A lone tryptophan, set in a helix, stands among the arginines and leucines that form this site on a nuclear transport factor 2 family protein from Gammaproteobacteria. The binder is a nanobody, and both chains are numbered sequentially.

Target: MSQNAGTHDLQAVQAILMQYFDGLHRADTQKLSSIFDPHARLYAPGVRRSKKQWLELVANRPVPEALGHPFAYQVLSIELCGEQAMAKVSCPLLGRQFIDYLGLLKEDGDWRIVSKLYADNPFTPLNKTEEKPCHT

Starting nanobody: QVKLQESGGGLVQPGESLTLSCAVSVRDFSDVLVGWYRQAPGKQREMVASILDGRYIYYLDSVKGRFTVSRDNTKNTVKLQMNSLKPEDTAIYYCNAAPFEGGDIVSYWGQGTQVTVSS

Computed backbone of the complex, before any changes:
């Protein structure tokens, strides 16, 4: 396993996740749009939502930072395998407790979120952030 | 279906008080972020106060100490107590609720209630 390649990819995915949290916290739809693939899909029980539909909801709701809500988003795990990754994150947002599974791909040298699978979960696991290298 | 109904607006003189009320028709009101916004003629709508489960309360700087937001989870209502009213508080006051509906956090608005503070 290449140490330099795995380190850069993990750092890049972690940077995307930090931008995701900041984008949610400030309702920064431009930042969120930049880290999501143009064709990204969002899935929840009973929900199939396009990137555009989701960003419209974000733009039209209260802004957590402006309300003084705590910045309390957490990375629970990251699994990185070559040019694909799955991140599990906790997003306490506007009174809800989301657990998101974010699918990421590296395409043309850039990591982007291509899928968000989520549900409102008041229960948050006590897992730490983990890197699991791809066995190739 | 989410419904919001504001009440309690009116015409008052400077220094007087009003209490606005917002009734919010949702299933799980206790987890719902509710806020009061106002819009004066020719101005952009601005957030005045908001409340989430009693721990997180926001006030616009110009109303701190004069306005108090509170909620009653048994009646699904949020109130805005407005004391020491000034002519610059004249606006249409809107209730906003951000419940979890349709698989995400969705923002809903009431029709507004007029508050007029005469000079």
């Amino acid at each position: 396993m290449s140490q330099n390649a795995g380190t850069h990819d993990l750092q890049a995915v972690q940077a995307i996740l930090m931008q995701y949290f900041d984008g949610l916290h400030r309702a920064d739809t431009q930042k969120l749009s930049s880290i999501f693939d143009p064709h990204a899909r969002l899935y929840a029980p009973g929900v199939r939502r396009s990137k555009k539909q989701w960003l419209e909801l974000v733009a039209n709701r209260p802004v957590p930072e402006a309300l003084g809500h705590p910045f309390a988003y957490q990375v629970l795990s990251i699994e990185l395998c070559g040019e694909q990754a799955m991140a599990k994150v906790s997003c306490p947002l506007l009174g809800r407790q989301f657990i998101d599974y974010l699918g990421l791909l590296k395409e043309d040298g850039d990591w982007r979120i291509v899928s968000k699978l989520y549900a409102d979960n008041p229960f948050t696991p006590l897992n730490k952030t983990e890197e699991k290298p791809c066995h190739t | 279906q989410v419904k919001l109904q504001e009440s309690g607006g009116g015409l008052v003189q400077p220094g007087e008080s009003l209490t606005l009320s917002c009734a919010v028709s949702v299933r799980d009101f206790s987890d719902v972020l509710v806020g009061w916004y106002r819009q004066a003629p020719g101005k952009q709508r601005e957030m005045v106060a908001s409340i989430l489960d009693g721990r997180y309360i926001y006030y616009l700087d110009s109303v701190k100490g004069r306005f108090t937001v509170s909620r009653d989870n048994t009646k699904n209502t949020v109130k805005l107590q407005m004391n020491s009213l000034k002519p610059e508080d004249t606006a249409i006051y809107y209730c906003n609720a951000a419940p979890f509906e349709g698989g995400d956090i969705v923002s809903y608005w009431g029709q507004g209630t007029q508050v007029t503070v005469s000079s």

The nanobody's CDR3 lies against target Arg49, Arg61, Arg96 and nearby hydrophobic residues, while CDR1 and CDR2 meet the stretch from Pro62 to Pro70. Every structure and outcome here is computed, with no experiment behind it. Each variant is built on the incumbent, the best design so far.

## Ile105Val

Set against the starting design, Ile105Val is predicted to bind less well. The binder's Ile105 packs among target Arg61, Leu93, Leu94, Arg96 and Phe98, whereas valine yields no reliable pose. Being one carbon shorter, it probably underfills this largely nonpolar space.

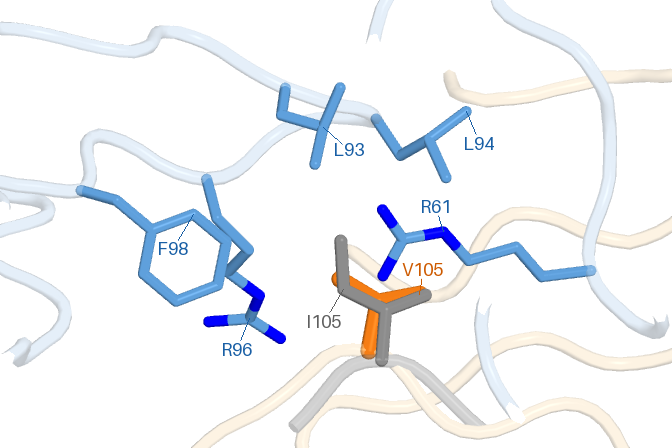
Ile105Val beside target Arg61, Leu93, Leu94, Arg96 and Phe98, with the old side chain gray, the new one orange and the target's residues blue. Only one of the repeated predictions is pictured each time, with dashes for its possible hydrogen bonds; some don't hold up in repeat predictions, and the text doesn't count them.

## Leu52Phe, Gly103Asn and Ser107Phe

With Leu52Phe, Gly103Asn and Ser107Phe, the modelled hold is far weaker. In the incumbent, Leu52 rests on target His69 and Gly95, Gly103's backbone hydrogen-bonds to target Tyr118, and Ser107 bonds to the backbone of target Asn60. Each replacement is larger, so crowding is plausible, but the uncertain pose singles out none.

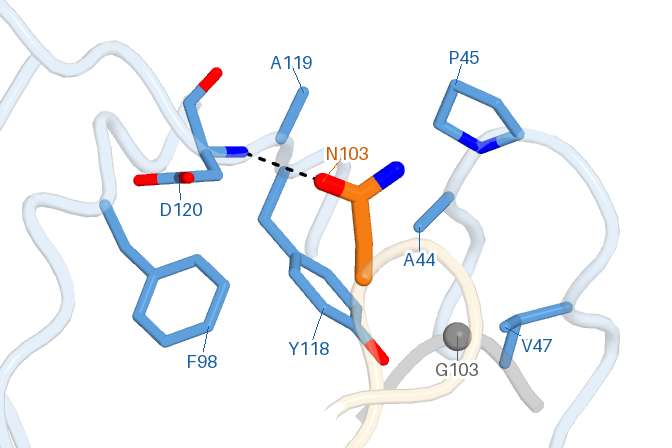
Gly103Asn near target Ala44, Val47, Phe98 and Tyr118.

## Gly102Phe

Gly102Phe probably makes a better binder, by prediction, and is carried forward. This CDR3 position keeps its backbone hydrogen bond to target Arg49. Nearby, binder Asp104 gains hydrogen bonds to target Trp54 and Tyr118, while Gly103 loses its bond to Tyr118 and Leu33 leaves target His69. The ring adds no clear packing, so replacing flexible glycine may help by reshaping the loop.

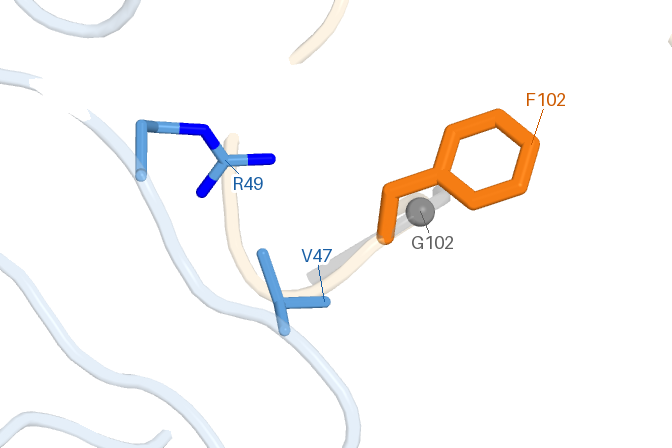
Gly102Phe beside target Val47 and Arg49.

## Tyr56Thr

Tyr56Thr appears to boost predicted binding and joins the incumbent. The CDR2 tyrosine lies against target His69 and Pro70, but threonine only grazes His69. Binder Leu33 now reaches target Leu94, suggesting that removing the ring lets CDR1 settle more favorably.

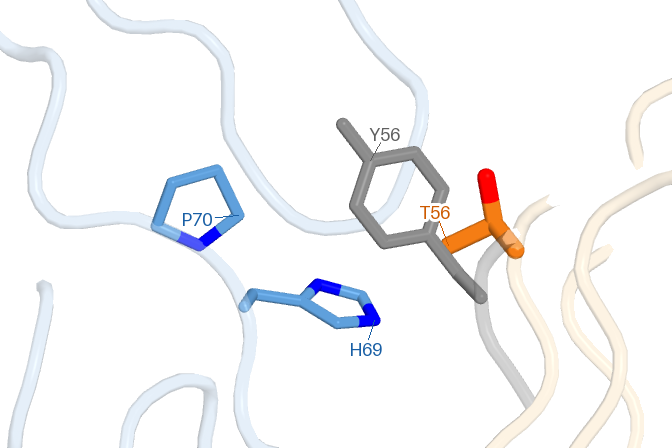
Tyr56Thr beside target His69 and Pro70.

## Ala98Tyr

The computed binding of Ala98Tyr is judged far worse. Both side chains contact target Pro62 from the base of CDR3. Despite some new contacts, including backbone bonds from binder Gly103, the variant loses the links from Asp31 to target Arg96, Leu33 to target Leu94 and Asp104 to target Trp54. The ring may wedge the surfaces out of register.

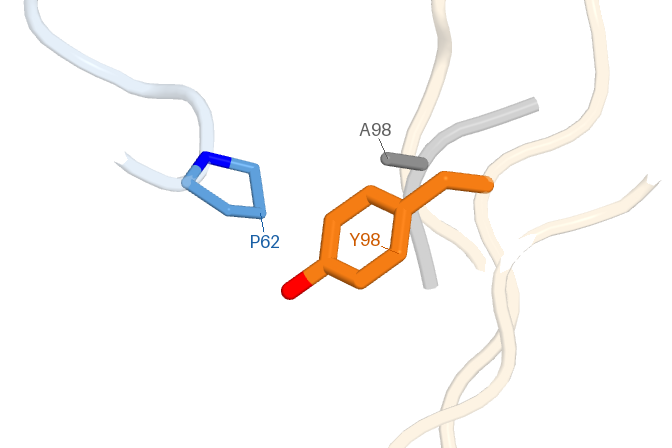
Ala98Tyr against target Pro62.

## Asp31Gln, Val32Leu and Ser50Tyr

Asp31Gln, Val32Leu and Ser50Tyr together greatly loosen the predicted grip. Glutamine gives up CDR1's salt bridge to target Arg96, position 32 still has no steady partner, and Tyr50 presses on target Pro62 and Leu67, the latter only brushed by serine. The binder shifts, parting Leu52 from target Gly95 and Asp104 from target Trp54. Added bulk may be responsible, although no change is isolated.

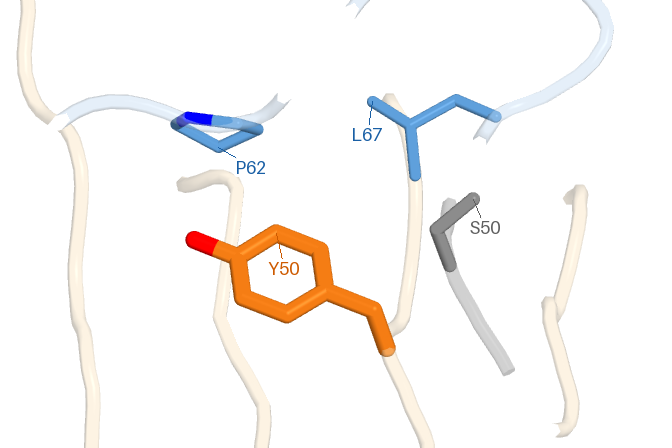
Ser50Tyr beside target Pro62 and Leu67.

## Tyr58Ser, Phe100Leu and Val106Gln

Combining Tyr58Ser, Phe100Leu and Val106Gln gives a likely better binder in the model, and all three are kept. In CDR2, Ser58 trades packing on target Leu67 for a hydrogen bond to its backbone. Leu100 retains phenylalanine's contacts with target Arg96, Phe98 and Asp120, and Gln106 remains peripheral. Credit cannot be divided, but the gain comes despite losing binder Asp31's salt bridge.

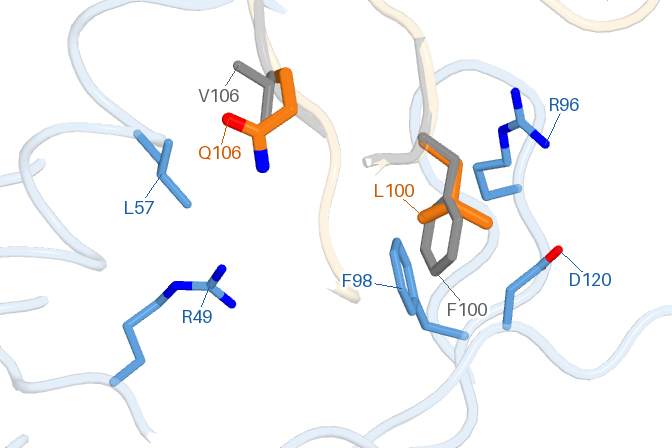
Phe100Leu and Val106Gln near target Arg49, Leu57, Arg96, Phe98 and Asp120.

## Gly103Asp

Gly103Asp seems to compromise modelled binding severely. The binder's glycine skims target Ala44, Val47, Arg49, Phe98 and Tyr118, while aspartate pushes against Ala44. Binder Phe102 loses its bond to Arg49, and Asp104 abandons target Trp54 and Arg61 for a salt bridge with Arg49. The loop apparently rearranges to accommodate a side chain.

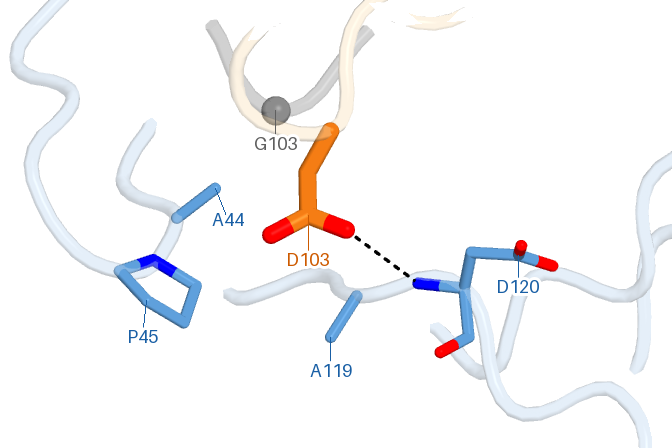
Gly103Asp near target Ala44, Pro45, Ala119 and Asp120.

## Leu33Phe, Ser58Asp and Ala98Lys

Compared with the incumbent, the Leu33Phe, Ser58Asp and Ala98Lys variant is predicted to bind far worse. No dependable pose emerges. Binder Leu33 and Ala98 both sit against target Pro62, where extra bulk may not fit, and aspartate is poorly suited to replacing Ser58's hydroxyl, since it cannot normally donate a hydrogen bond.

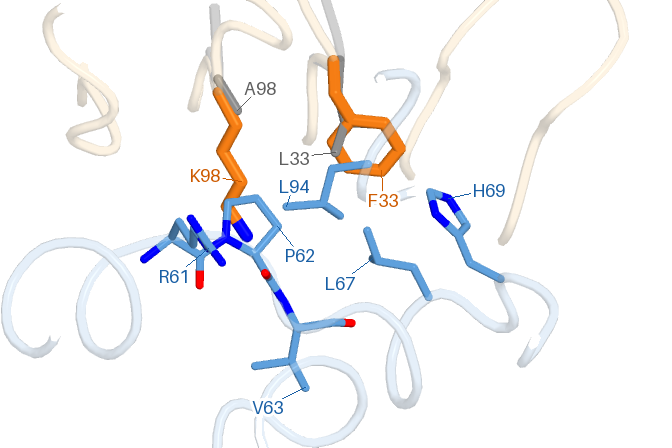
Leu33Phe and Ala98Lys, laid onto the incumbent's pose, near target Pro62, Leu67 and Leu94.

## Phe102Leu

In the Phe102Leu variant, the computed hold is essentially unchanged, so phenylalanine stays. The backbone bond to target Arg49 persists, consistent with this position not needing an aromatic ring.

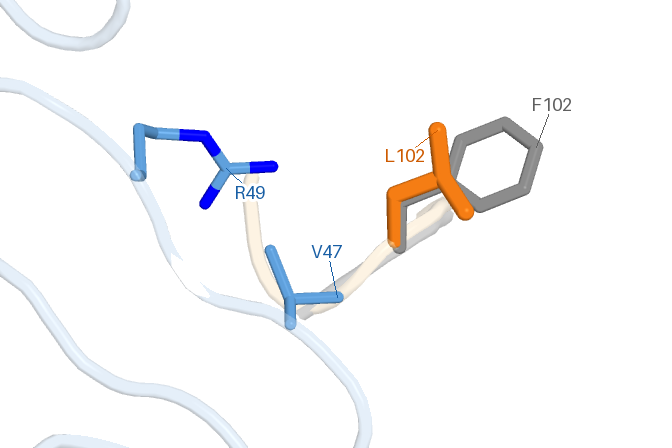
Phe102Leu beside target Val47 and Arg49.

## Ser50Ala

Ser50Ala is probably neutral for predicted binding and is not adopted. Either small side chain makes only glancing contact with target Leu67, so the hydroxyl seems to contribute little.

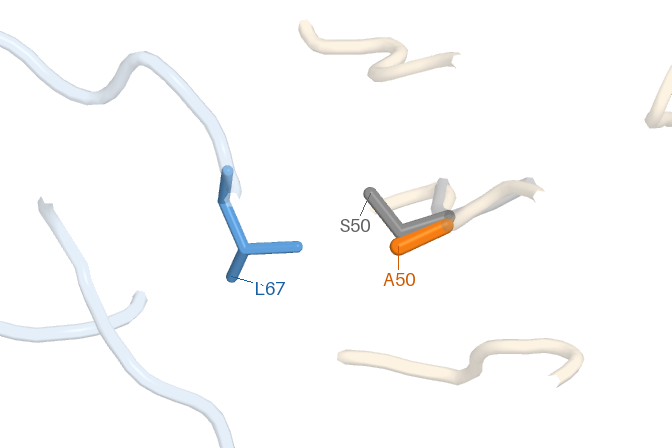
Ser50Ala beside target Leu67.

## Asp31Trp, Leu33Phe and Ser50Asn

Together, Asp31Trp, Leu33Phe and Ser50Asn appear to cut modelled binding sharply. Binder position 31 keeps a backbone hydrogen bond to target Arg96. Phe33 exchanges target Pro62 for His69, Asn50 leans on target Leu67, and binder Leu52 loses target Gly95. The larger residues may disturb the fit, though their separate effects are unknown.

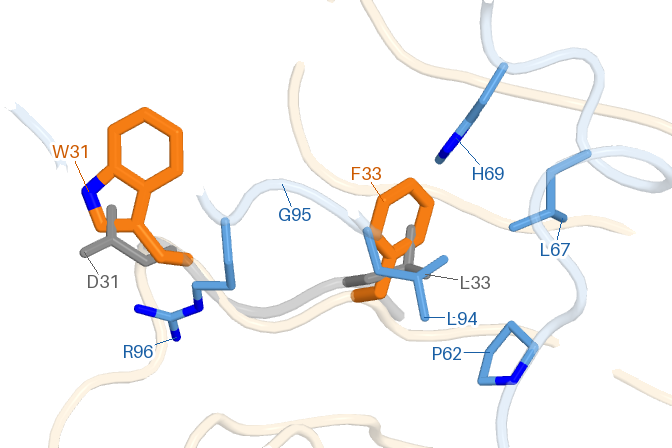
Leu33Phe and Asp31Trp near target Pro62, Leu67, His69, Leu94 and Arg96.

## Gly103Phe

Gly103Phe is judged a far poorer binder in the calculation. The glycine's light contacts around target Ala44 and Tyr118 give way to an unresolved pose. Since both charged and nonpolar replacements fare badly, the likely constraint is space, or a backbone shape that favors glycine.

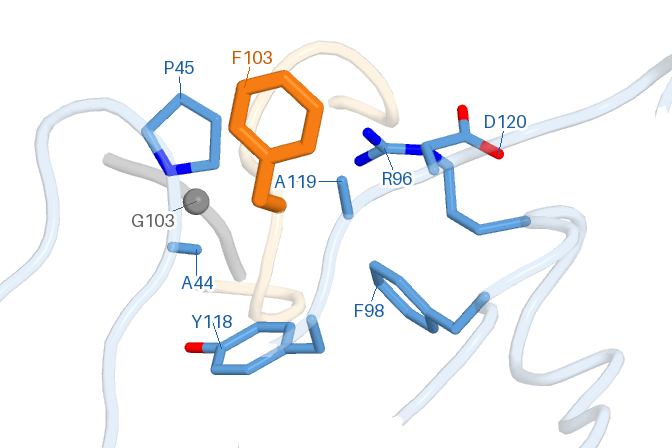
Gly103Phe near target Ala44, Phe98, Tyr118 and Asp120.

## Pro99Val, Phe102Gly and Ser107Ala

With Pro99Val, Phe102Gly and Ser107Ala, the expected hold is weaker. Ala107 still meets target Arg61 but lacks the hydroxyl that bonds to target Asn60. Positions 99 and 102 keep their contacts, and binder Gln106 gains packing on target Leu57. The lost bond and a more flexible CDR3 could both contribute.

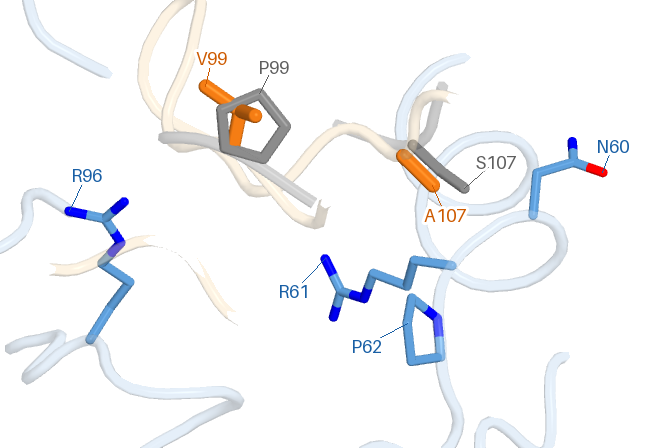
Ser107Ala and Pro99Val near target Asn60, Arg61, Pro62 and Arg96.

## Leu33Tyr, Leu52Thr and Leu100Gln

Leu33Tyr, Leu52Thr and Leu100Gln make what is predicted to be a much worse binder, with no trustworthy pose. The three leucines cover target Pro62, Leu67, Leu94, Gly95 and Phe98. Introducing polar groups at all three plausibly spoils this hydrophobic packing.

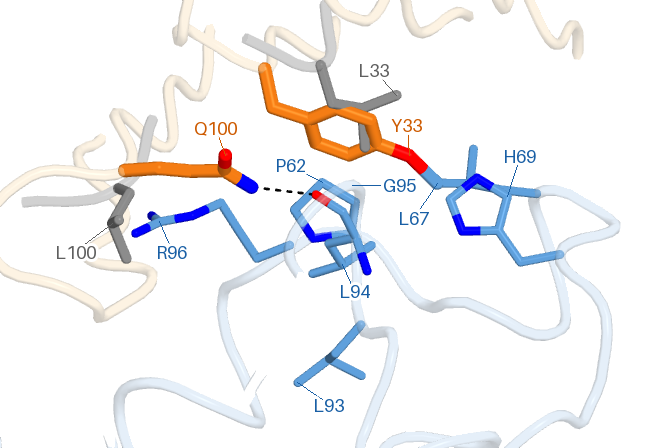
Leu33Tyr and Leu100Gln near target Pro62, Leu67, Leu94 and Arg96.

## Asp104Arg

Asp104Arg appears to undermine computed binding badly. The binder's aspartate hydrogen-bonds to target Trp54 and Tyr118 and pairs with target Arg61. Arginine cannot be placed convincingly, probably because it brings a long, positive side chain into an already positive pocket.

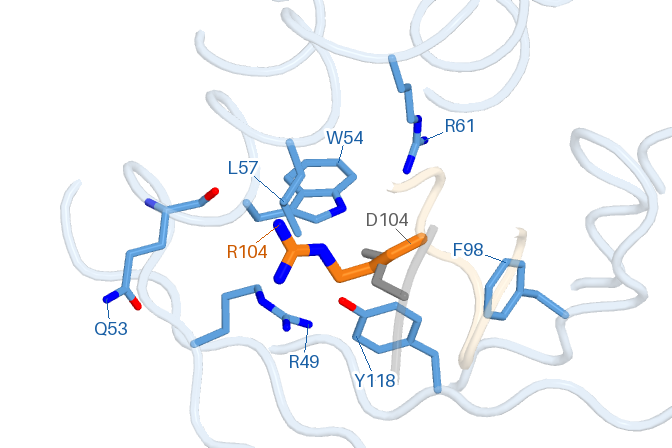
Asp104Arg, laid onto the incumbent's pose, among target Arg49, Trp54, Arg61 and Tyr118.

## What the predictions favor

The best design carries Tyr56Thr, Tyr58Ser, Phe100Leu, Gly102Phe and Val106Gln, and is predicted to bind far better than the start, with a confidently modelled interface.

Final nanobody: QVKLQESGGGLVQPGESLTLSCAVSVRDFSDVLVGWYRQAPGKQREMVASILDGRTISYLDSVKGRFTVSRDNTKNTVKLQMNSLKPEDTAIYYCNAAPLEFGDIQSYWGQGTQVTVSS

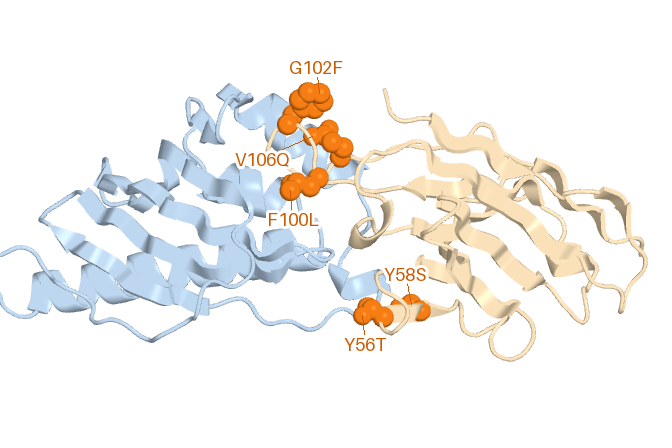
The final complex, with the target pale blue, the binder pale orange and side chains that differ from the start as orange spheres.

The predictions favor an interface anchored by CDR3: aspartate at binder position 104 facing target Trp54, Arg61 and Tyr118, glycine at 103, and isoleucine at 105 against target Leu93, Leu94 and Phe98. Position 102 does equally well with phenylalanine or leucine, and 98 prefers small alanine against target Pro62. Threonine beats tyrosine at 56, and serine or alanine suits 50.

Leucines at 33, 52 and 100 and hydrogen-bonding serines at 58 and 107 complete the favored surface, although these are tested only in combination. The changes to avoid are a side chain at 103, positive charge at 104, a shorter residue at 105, bulk at 98 and, less certainly, larger residues at 33 and 50.